The site on this phosphopantetheine-binding protein from Actinomycetes posed a problem of mixed chemistry. Its helices presented phenylalanines and aliphatic side chains alongside serine and threonine hydroxyls, with acidic groups and an arginine nearby. A binder had to cover the greasy surface without leaving polar groups buried and unpaired.

Target sequence: MDGLPLTSSGKLDRNALPAPEQSTTATGRGPRDHTEEVLCRLFAELLGVDEVGIDVDFFEHGGHSLLATRLIGRIRKELKVDVKVTMVFRSPTVAQLAAQIEKLSTSSRPQLRPMNV

Starting nanobody (VHH): QVQLVESGGGLVQAGGSLRLSCTASGRTSSILNMAWFRQAPGKEREFLATVMWDNGKAYYMDSVKGRFTISRDKGKNTVYLQMDSLKPEDTAVYYCTALDAEYDGILYWGQGTQVTVSS

Co-folded model of the target and the binder:
């Protein structure tokens, strides 16, 4: 695939201009830091879409209880923070959840999480 | 512990309606939401709809939007699924779930109720 633009007539060039719906399914602001980047990726993976913006509501785009518990597990593994499932329900967008995670990171000590849940 | 008891399944002709109920009992004070899933023979479990427990906001998958309505009665600890315009592809075992905030989030499942839609 050469990536060449197609015609000068103004038609969409599938190779030179990637299809927007493959890049973004819920528009809005992009991630602003590492935490938001990780959360956007996790939201996209769990919701089965290519990309999400930081204002996308997890539950408005197919999120549910089972995915929320998986999301929490992934966040704990990748970001090393003890996020509770209640945080997802109270802060269901990437931006909101990242802000809650920042509050946990500014505590005096990282919390050890029990693994027998 | 939370126990979930589903009811309302059965046999119905295509185009018909059924109303499923699911009552939560036991330690229910920290339920965050309740939801409905289904599993048809030979297929993976499919999420259908959820209702947030505190404010009653409901969310639906596109496959059932406009045909199914989830609602809850907080005083009875009960979630409902009104299923209208039923199609043969809606034939499945329907499962109720409750997500409890306890510890890291515990997801409880009911035993399931069979819904069969004949053509």
């Amino acid at each position: 695939m050469d990536g060449l633009p197609l015609t000068s007539s103004g038609k969409l060039d599938r190779n030179a201009l990637p299809a927007p719906e493959q890049s973004t399914t819920a528009t809005g602001r992009g991630p602003r830091d590492h935490t938001e980047e990780v959360l956007c990726r996790l939201f996209a993976e769990l919701l089965g879409v290519d990309e999400v913006g930081i204002d996308v509501d997890f539950f408005e785009h197919g999120g549910h209880s089972l995915l929320a518990t998986r999301l929490i597990g992934r966040i704990r593994k990748e970001l090393k923070v003890d996020v509770k499932v209640t945080m997802v329900f109270r802060s269901p967008t990437v931006a909101q959840l990242a802000a809650q995670i920042e509050k946990l990171s500014t505590s005096s000590r990282p919390q050890l999480r029990p693994m027998n849940v | 512990q939370v126990q979930l008891v589903e009811s309302g399944g059965g046999l119905v002709q295509a185009g018909g309606s059924l109303r499923l109920s699911c009552t939560a009992s036991g330690r229910t004070s920290s339920i965050l939401n309740m939801a409905w899933f289904r599993q048809a023979p030979g297929k993976e479990r499919e999420f259908l709809a959820t209702v947030m427990w505190d404010n009653g906001k409901a969310y639906y998958m596109d496959s059932v939007k406009g045909r199914f309505t989830i609602s809850r009665d907080k005083g009875k600890n009960t979630v409902y699924l009104q299923m209208d315009s039923l199609k043969p592809e809606d034939t499945a075992v329907y499962y109720c779930t409750a997500l409890d905030a306890e510890y890291d989030g515990i997801l409880y499942w009911g035993q399931g109720t069979q819904v069969t839609v004949s053509s």

Residues are numbered sequentially along each chain, not by an antibody scheme. All structures and binding effects here were computed from models of the interface, and none was measured.

In the starting model, the binder's Leu32, Asn33, Met52 and Leu99 gathered around target Phe89, with Asn33 also hydrogen-bonded to target Ser65. Binder Met52 and Tyr59 lay against target Phe59, framework residues Phe37 and Phe47 against target His64, and binder Leu107 against target Leu66. Salt bridges joined binder Lys57 to target Glu60 and binder Asp104 to target Arg76. This design was the first running best. A script chose the substitutions, which all refer to the binder.

## Variant 1: positions 32, 59 and 103

Together, p.Leu32Met, p.Tyr59Pro and p.Tyr103Ile were predicted to weaken binding. Leu32 in CDR1 had rested against target Thr86 and Phe89, and Tyr59 in CDR2 against target Phe59 and Glu60, whereas Tyr103 in CDR3 had no consistent partner. The variant could not be placed reliably. Proline removes both the ring and a backbone NH, making it a plausible but unproven culprit.

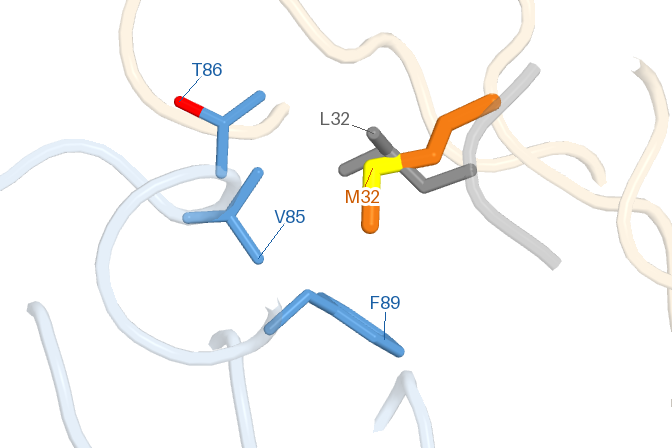
Substitution p.Leu32Met near target Val85, Thr86 and Phe89, with the old side chain gray, the new one orange and target residues blue. Throughout, dashed lines are the polar contacts of just the one model drawn; a bond that most other predictions lack is treated as absent in the text.

## Variant 2: positions 32, 33 and 99

Predicted affinity decreased sharply with p.Leu32Ile, p.Asn33Phe and p.Leu99Ser, and no dependable binding mode emerged. All the original side chains had touched target Phe89. Phenylalanine cannot reproduce the hydrogen bond from Asn33 to target Ser65, and serine offers much less nonpolar surface than Leu99 in CDR3, so several losses may have added up.

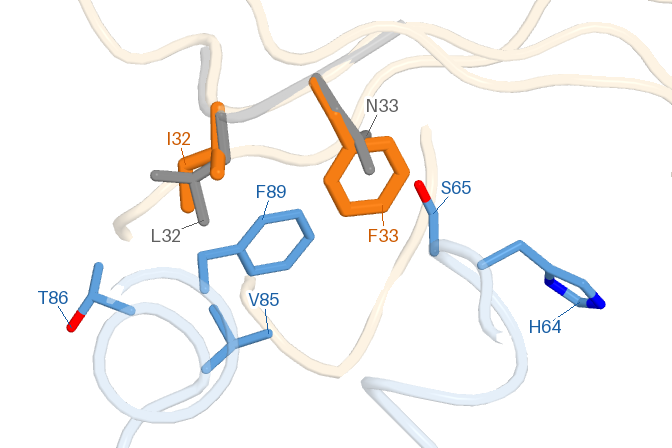
Substitutions p.Leu32Ile and p.Asn33Phe laid onto the earlier pose, near target Ser65, Thr86 and Phe89.

## Variant 3: positions 59, 103 and 107

The set p.Tyr59Leu, p.Tyr103Arg and p.Leu107Gln was predicted to be harmful. Leu59 still met target Phe59 but not Glu60, and Arg103 found no lasting partner. Gln107 in CDR3 stayed against target Leu66 and added a hydrogen bond to Ser65. The pose shifted, bringing binder Leu99 to target Val85 but separating binder Met52 from target Phe59 and breaking the Lys57 salt bridge. The losses along CDR2 apparently outweighed the gains.

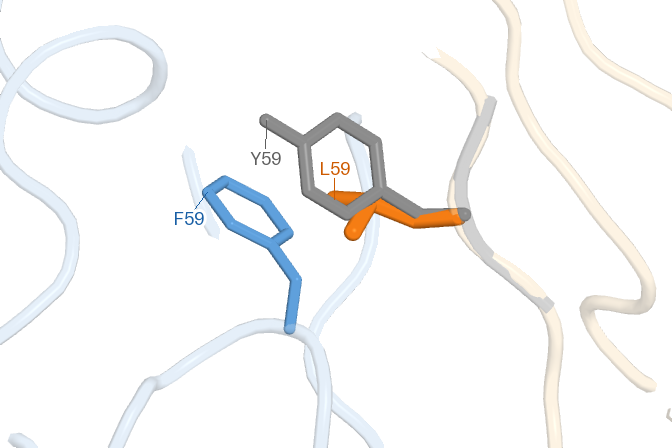
Substitution p.Tyr59Leu beside target Phe59, with the old binder laid onto the new pose.

## Variant 4: positions 32, 33 and 106

Combining p.Leu32Gly, p.Asn33Asp and p.Ile106Glu was predicted to weaken binding severely, and the model settled on no clear arrangement. Glycine removed the side chain that had covered target Thr86 and Phe89. New negative charges arrived at position 33, facing target Ser65, and at 106, which had no regular target contact. Their separate effects could not be told apart.

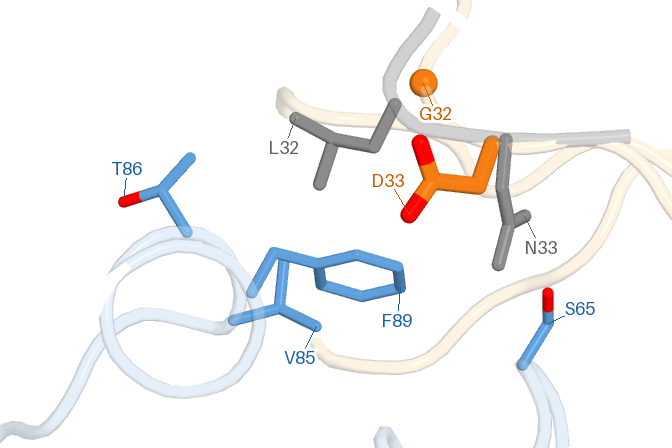
Substitutions p.Asn33Asp and p.Leu32Gly laid onto the earlier pose, near target Ser65, Thr86 and Phe89.

## Variant 5: position 103

On its own, p.Tyr103Pro was predicted to be harmless. Neither residue engaged the target consistently, which probably explains the tolerance. Neighboring Asp104 gained contact with target Lys84 and Val85, including a hydrogen bond to the Val85 backbone, but without a net predicted benefit. The starting design remained the running best.

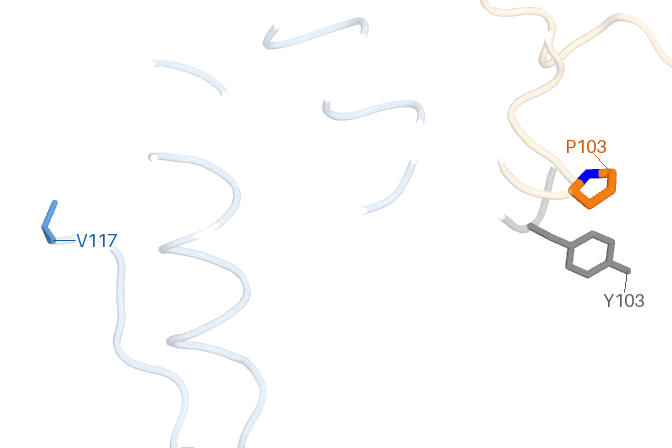
Substitution p.Tyr103Pro, shown with target Val117.

## Variant 6: positions 52, 104, 105 and 107

With p.Met52Tyr, p.Asp104Trp, p.Gly105Met and p.Leu107Ser, predicted affinity decreased steeply and the pose became uncertain. Tryptophan could not replace the salt bridge to target Arg76, and serine was a poor match for target Leu66. Tyrosine brought a hydroxyl to the position contacting target Phe59 and Phe89, while methionine added bulk where Gly105 had grazed target Thr69 and Val85. Any of these could have contributed.

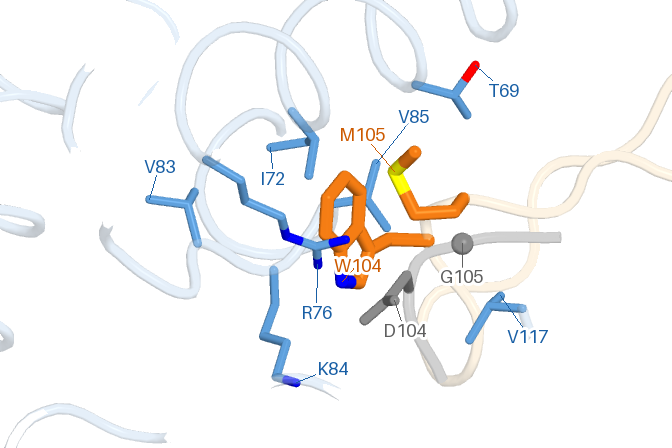
Substitutions p.Asp104Trp and p.Gly105Met laid onto the earlier pose, near target Thr69, Ile72, Arg76 and Val85.

## Variant 7: position 33

The single substitution p.Asn33Phe was predicted to be very harmful, leaving no trustworthy model of the complex. Asn33 had both touched target Phe89 and hydrogen-bonded to Ser65. A ring might seem a good partner for Phe89, but it is larger and cannot satisfy the serine hydroxyl. This change alone could have accounted for the outcome of variant 2.

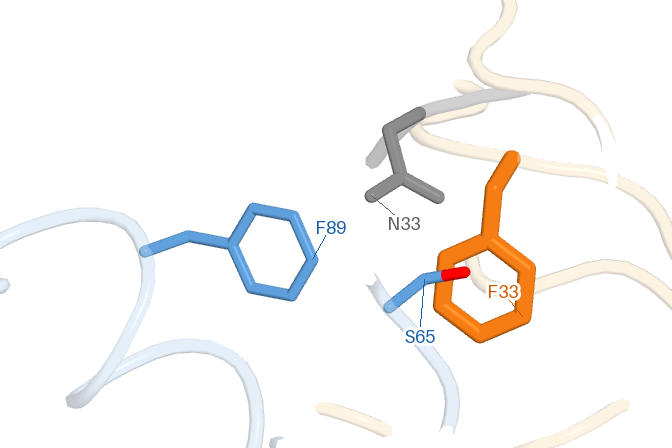
Substitution p.Asn33Phe near target Ser65 and Phe89.

## Variant 8: positions 33, 52, 59 and 105

A large decrease in predicted affinity followed p.Asn33Leu, p.Met52Trp, p.Tyr59Phe and p.Gly105His. Leucine is near asparagine in size but cannot make its hydrogen bond to target Ser65. Tryptophan and histidine added bulk by the target's phenylalanines and Thr69, respectively, and position 59 lost its hydroxyl. With the binder's placement unresolved, neither crowding nor lost polarity could be singled out.

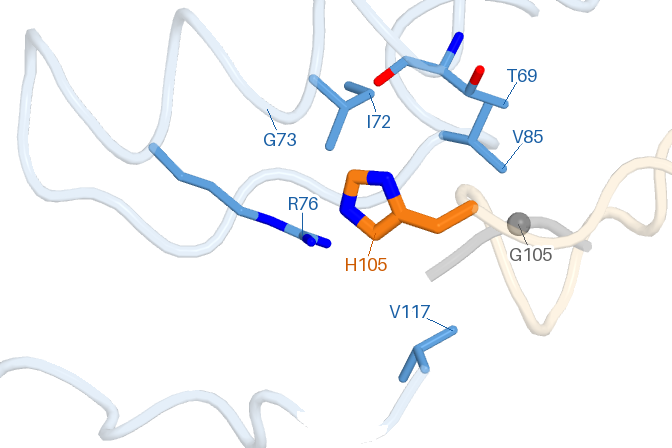
Substitution p.Gly105His laid onto the earlier pose, near target Thr69, Ile72, Arg76 and Val85.

## Variant 9: positions 32, 59, 103 and 105

The combination of p.Leu32Phe, p.Tyr59Leu, p.Tyr103Met and p.Gly105Val was predicted to weaken binding, again without a reliable pose. Every new side chain was hydrophobic, but shape presumably mattered too. A rigid ring replaced the leucine against target Thr86 and Phe89, the ring against target Phe59 was lost, and valine restricted a CDR3 backbone that glycine had left flexible.

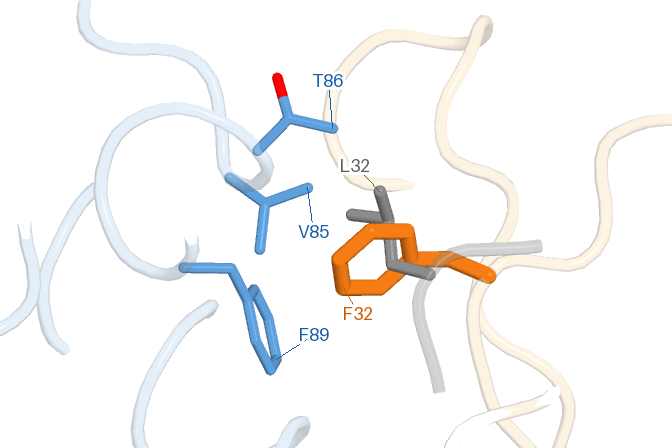
Substitution p.Leu32Phe near target Val85, Thr86 and Phe89.

## Variant 10: positions 33, 59 and 104

Introducing p.Asn33Tyr, p.Tyr59Ile and p.Asp104Lys was predicted to be strongly harmful, and no convincing complex formed in the model. Tyrosine put another large ring by target Ser65, while isoleucine removed the one against target Phe59. Lysine reversed the charge that had paired with target Arg76, a likely cost even with target Asp82 nearby.

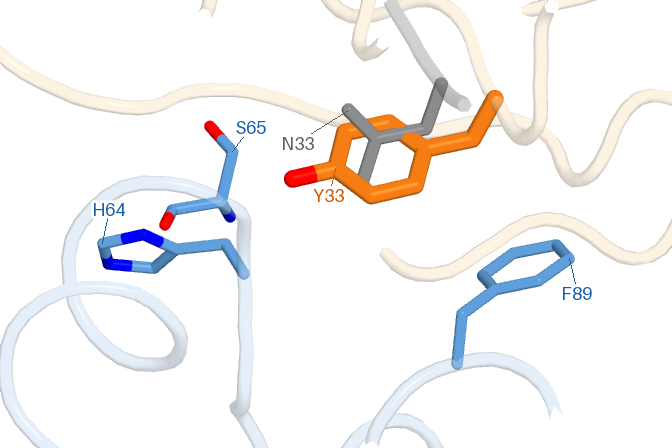
Substitution p.Asn33Tyr near target His64, Ser65 and Phe89.

## Variant 11: position 32

Predicted affinity decreased greatly with p.Leu32Asp alone, and the binder lost its defined placement. Leucine had supplied nonpolar surface to target Thr86 and Phe89. A carboxylate there would have to shed water for little return, which suggests that this position needed hydrophobic character.

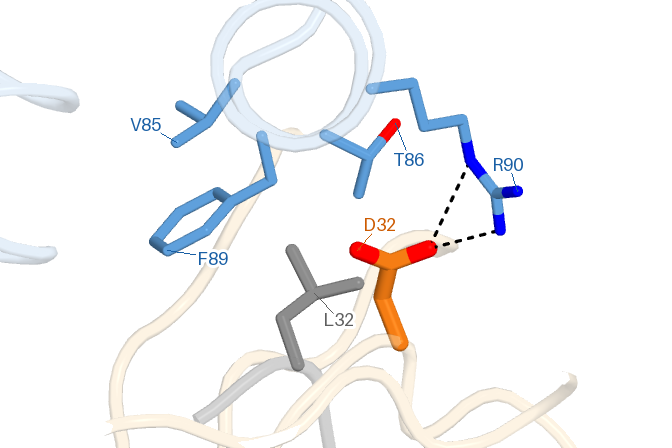
Substitution p.Leu32Asp near target Val85, Thr86, Phe89 and Arg90.

## Variant 12: positions 33, 101 and 103

Together, p.Asn33Asp, p.Ala101Pro and p.Tyr103Ser were predicted to strengthen binding. Asp33 kept the hydrogen bond to target Ser65 and the contact with Phe89; it has nearly asparagine's shape, and a carboxylate can be a stronger acceptor. Pro101 in CDR3 settled against target Thr86, which alanine had only brushed. Ser103 stayed unengaged, and binder Leu99 reached target Val85.

The credit could not be divided, but Asp33 was evidently compatible with this site, pointing suspicion at the other substitutions in variant 4. All three changes were carried forward as the running best.

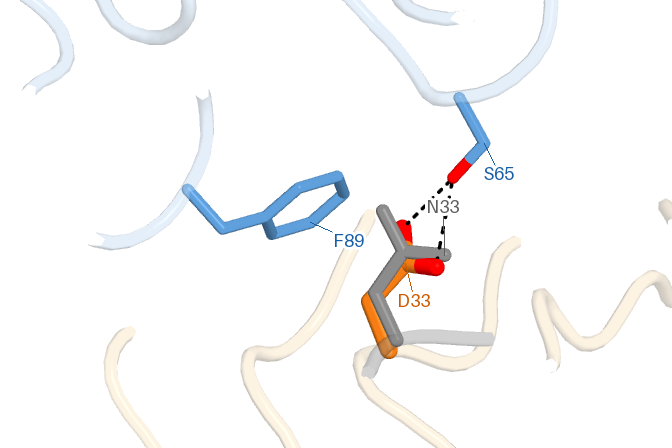
Substitution p.Asn33Asp near target Ser65 and Phe89.

## Variant 13: position 59

By itself, p.Tyr59His was predicted to weaken binding. Histidine retained contact with target Phe59 and Glu60 and even added a hydrogen bond to the target Phe59 backbone, so the contacts did not explain the loss. Perhaps the smaller, more polar ring covered that surface less well.

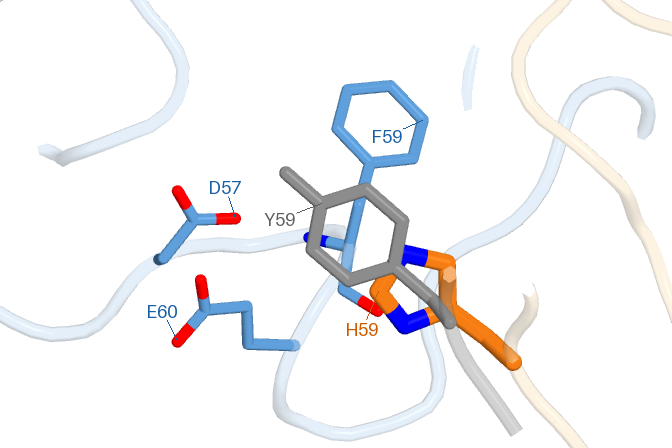
Substitution p.Tyr59His near target Asp57, Phe59 and Glu60.

## Variant 14: position 52

Predicted affinity increased with p.Met52Phe. This CDR2 position touched target Phe59 and Phe89 both before and after, so the gain probably came from a better fit, with a rigid aromatic ring replacing a flexible chain. Tyrosine and tryptophan had appeared here only among other changes, leaving their own effects unknown. Phe52 joined the running best.

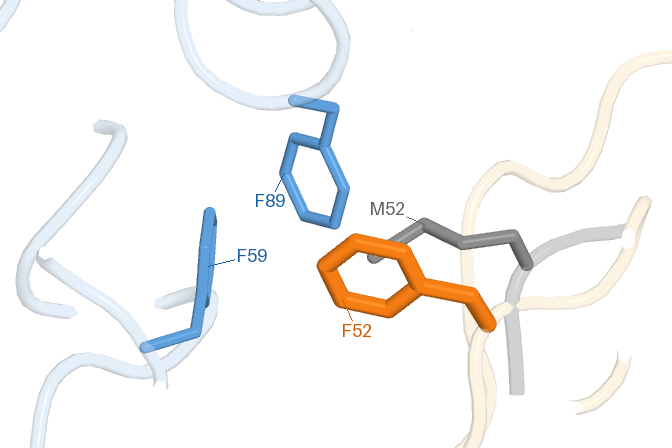
Substitution p.Met52Phe near target Phe59 and Phe89.

## Variant 15: positions 58, 102, 103 and 107

The set p.Ala58Thr, p.Glu102Asp, p.Ser103Tyr and p.Leu107Phe was predicted to be helpful. Positions 58, 102 and 103 had no persistent target contacts in either form. Phe107 kept leucine's contact with target Leu66 and extended to Ser65, while binder Leu99 gained target Thr69. The broader ring was the likeliest contributor, though it was not tested alone. The whole set entered the running best, restoring the original Tyr103.

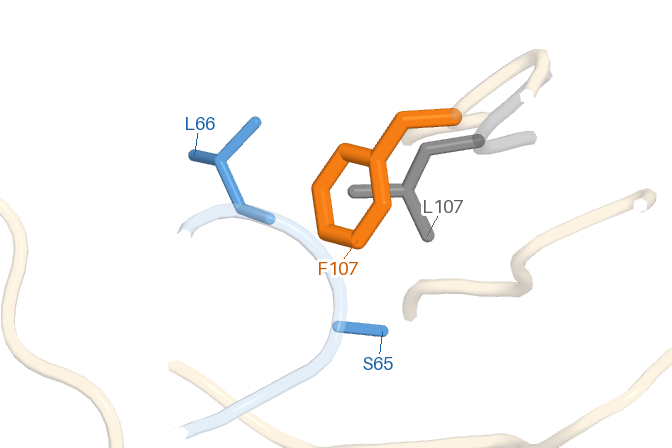
Substitution p.Leu107Phe near target Ser65 and Leu66.

## Variant 16: position 101

The reversion p.Pro101Ala was predicted to be harmless. Alanine only skimmed target Thr86, where proline had sat more closely, so that contact seemed worth little in this background. This indirectly favored Asp33 as the source of the gain in variant 12. The running best kept Pro101.

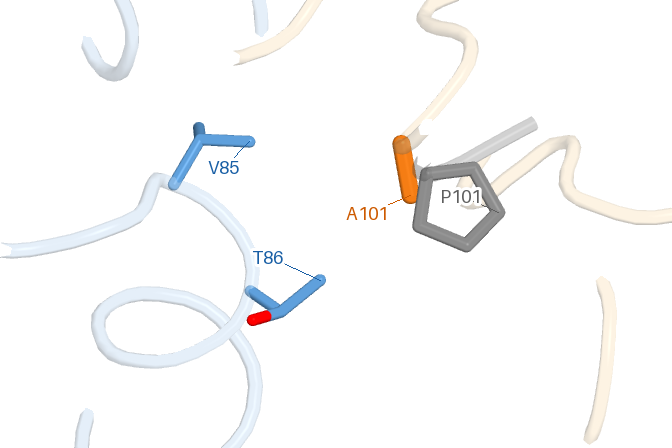
Substitution p.Pro101Ala near target Val85 and Thr86.

## Variant 17: position 33

The substitution p.Asp33Met was predicted to weaken binding drastically, and the model gave no secure pose. Methionine could in principle lie against target Phe89, but it is longer than aspartate and a poor acceptor for target Ser65. As with phenylalanine, nonpolar surface apparently could not replace a compact polar group.

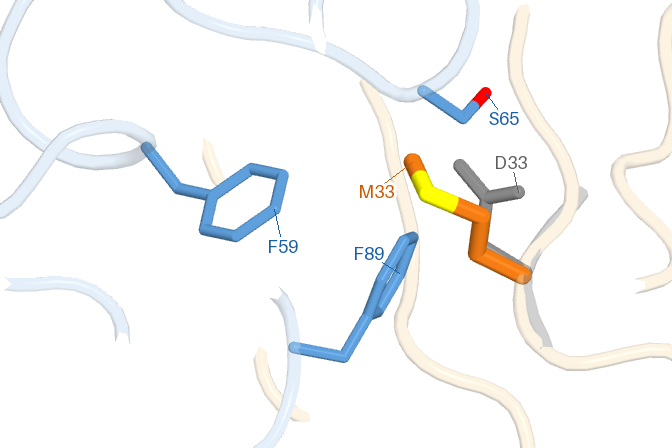
Substitution p.Asp33Met laid onto the earlier pose, near target Phe59, Ser65 and Phe89.

## Variant 18: positions 30, 32, 103 and 107

With p.Ser30Asp, p.Leu32Ala, p.Tyr103Gly and p.Phe107Leu, predicted affinity decreased. Ala32 still met target Phe89 but fell short of Thr86, Leu107 kept target Leu66 but lost Ser65, and binder Leu99 left target Thr69. Asp30 in CDR1 had no stable partner, and Gly103 came only marginally near target Arg76. A new hydrogen bond from binder Tyr59 to target Asp57 apparently did not make up for the thinner packing.

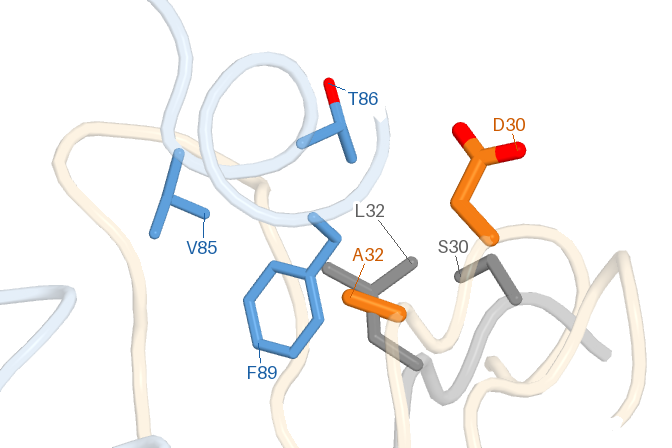
Substitutions p.Leu32Ala and p.Ser30Asp, shown with target Val85, Thr86 and Phe89.

## Variant 19: positions 32, 33 and 59

The combination of p.Leu32Met, p.Asp33Glu and p.Tyr59Thr was predicted to be very harmful. Yet Met32 kept target Thr86 and Phe89, and Glu33 kept Phe89 and the hydrogen bond to Ser65, now also pressing against that serine. Thr59 retained target Phe59 and Glu60 and added a hydrogen bond to the former's backbone. Only the contact between binder Leu99 and target Thr69 disappeared, which hardly explains so large a drop. Glutamate's extra length or the loss of the tyrosine ring may have spoiled the fit.

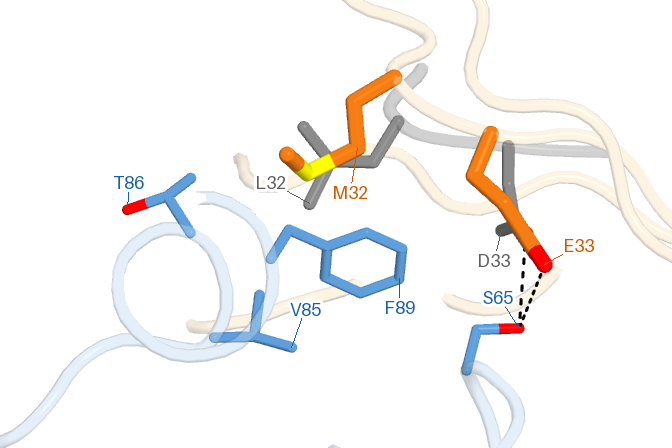
Substitutions p.Leu32Met and p.Asp33Glu near target Ser65, Val85, Thr86 and Phe89.

## The resulting design

The best design overall was variant 15, which differed from the start by p.Asn33Asp, p.Met52Phe, p.Ala58Thr, p.Ala101Pro, p.Glu102Asp and p.Leu107Phe. Its interface was modelled with confidence, and it was predicted to bind far more strongly than the starting nanobody.

Final sequence: QVQLVESGGGLVQAGGSLRLSCTASGRTSSILDMAWFRQAPGKEREFLATVFWDNGKTYYMDSVKGRFTISRDKGKNTVYLQMDSLKPEDTAVYYCTALDPDYDGIFYWGQGTQVTVSS

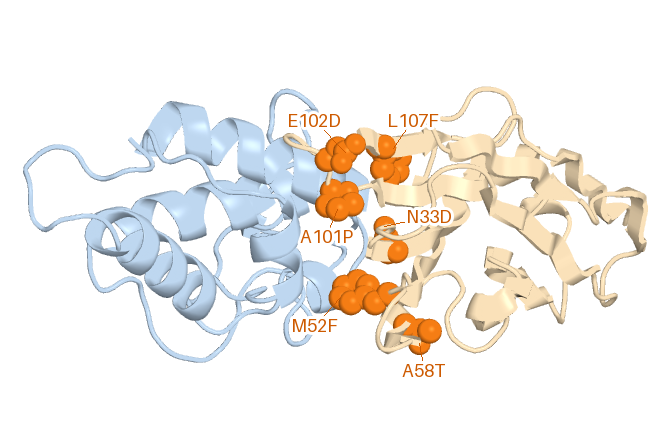
The whole final complex, with the target pale blue, the binder pale orange and side chains that differ from the start as orange spheres.

## What this target wants

The predictions favored a short polar side chain at binder position 33, hydrogen-bonded to target Ser65 and surrounded by nonpolar packing. The best design used aspartate, and asparagine also served. Around it, they favored Leu32 against target Thr86 and Phe89 and Phe52 against target Phe59 and Phe89. Binder Leu99, spanning target Ser65, Thr69, Val85 and Phe89, and Phe107, over target Ser65 and Leu66, completed this cluster, though neither was varied alone.

At the edges, the predictions favored keeping binder Tyr59 against target Phe59 and Glu60 and, on less direct evidence, Asp104 paired with target Arg76. The framework phenylalanines against target His64 were never varied. Binder positions 101 and 103 tolerated some change.

The predictions argued against bulky or nonpolar residues at binder position 33, aspartate at 32 and smaller side chains at 59. Every variant replacing Gly105 also fared worse, though always alongside other changes. Extra hydrogen bonds did not by themselves raise predicted affinity; the favored designs preserved the one to target Ser65 and filled out the packing around it.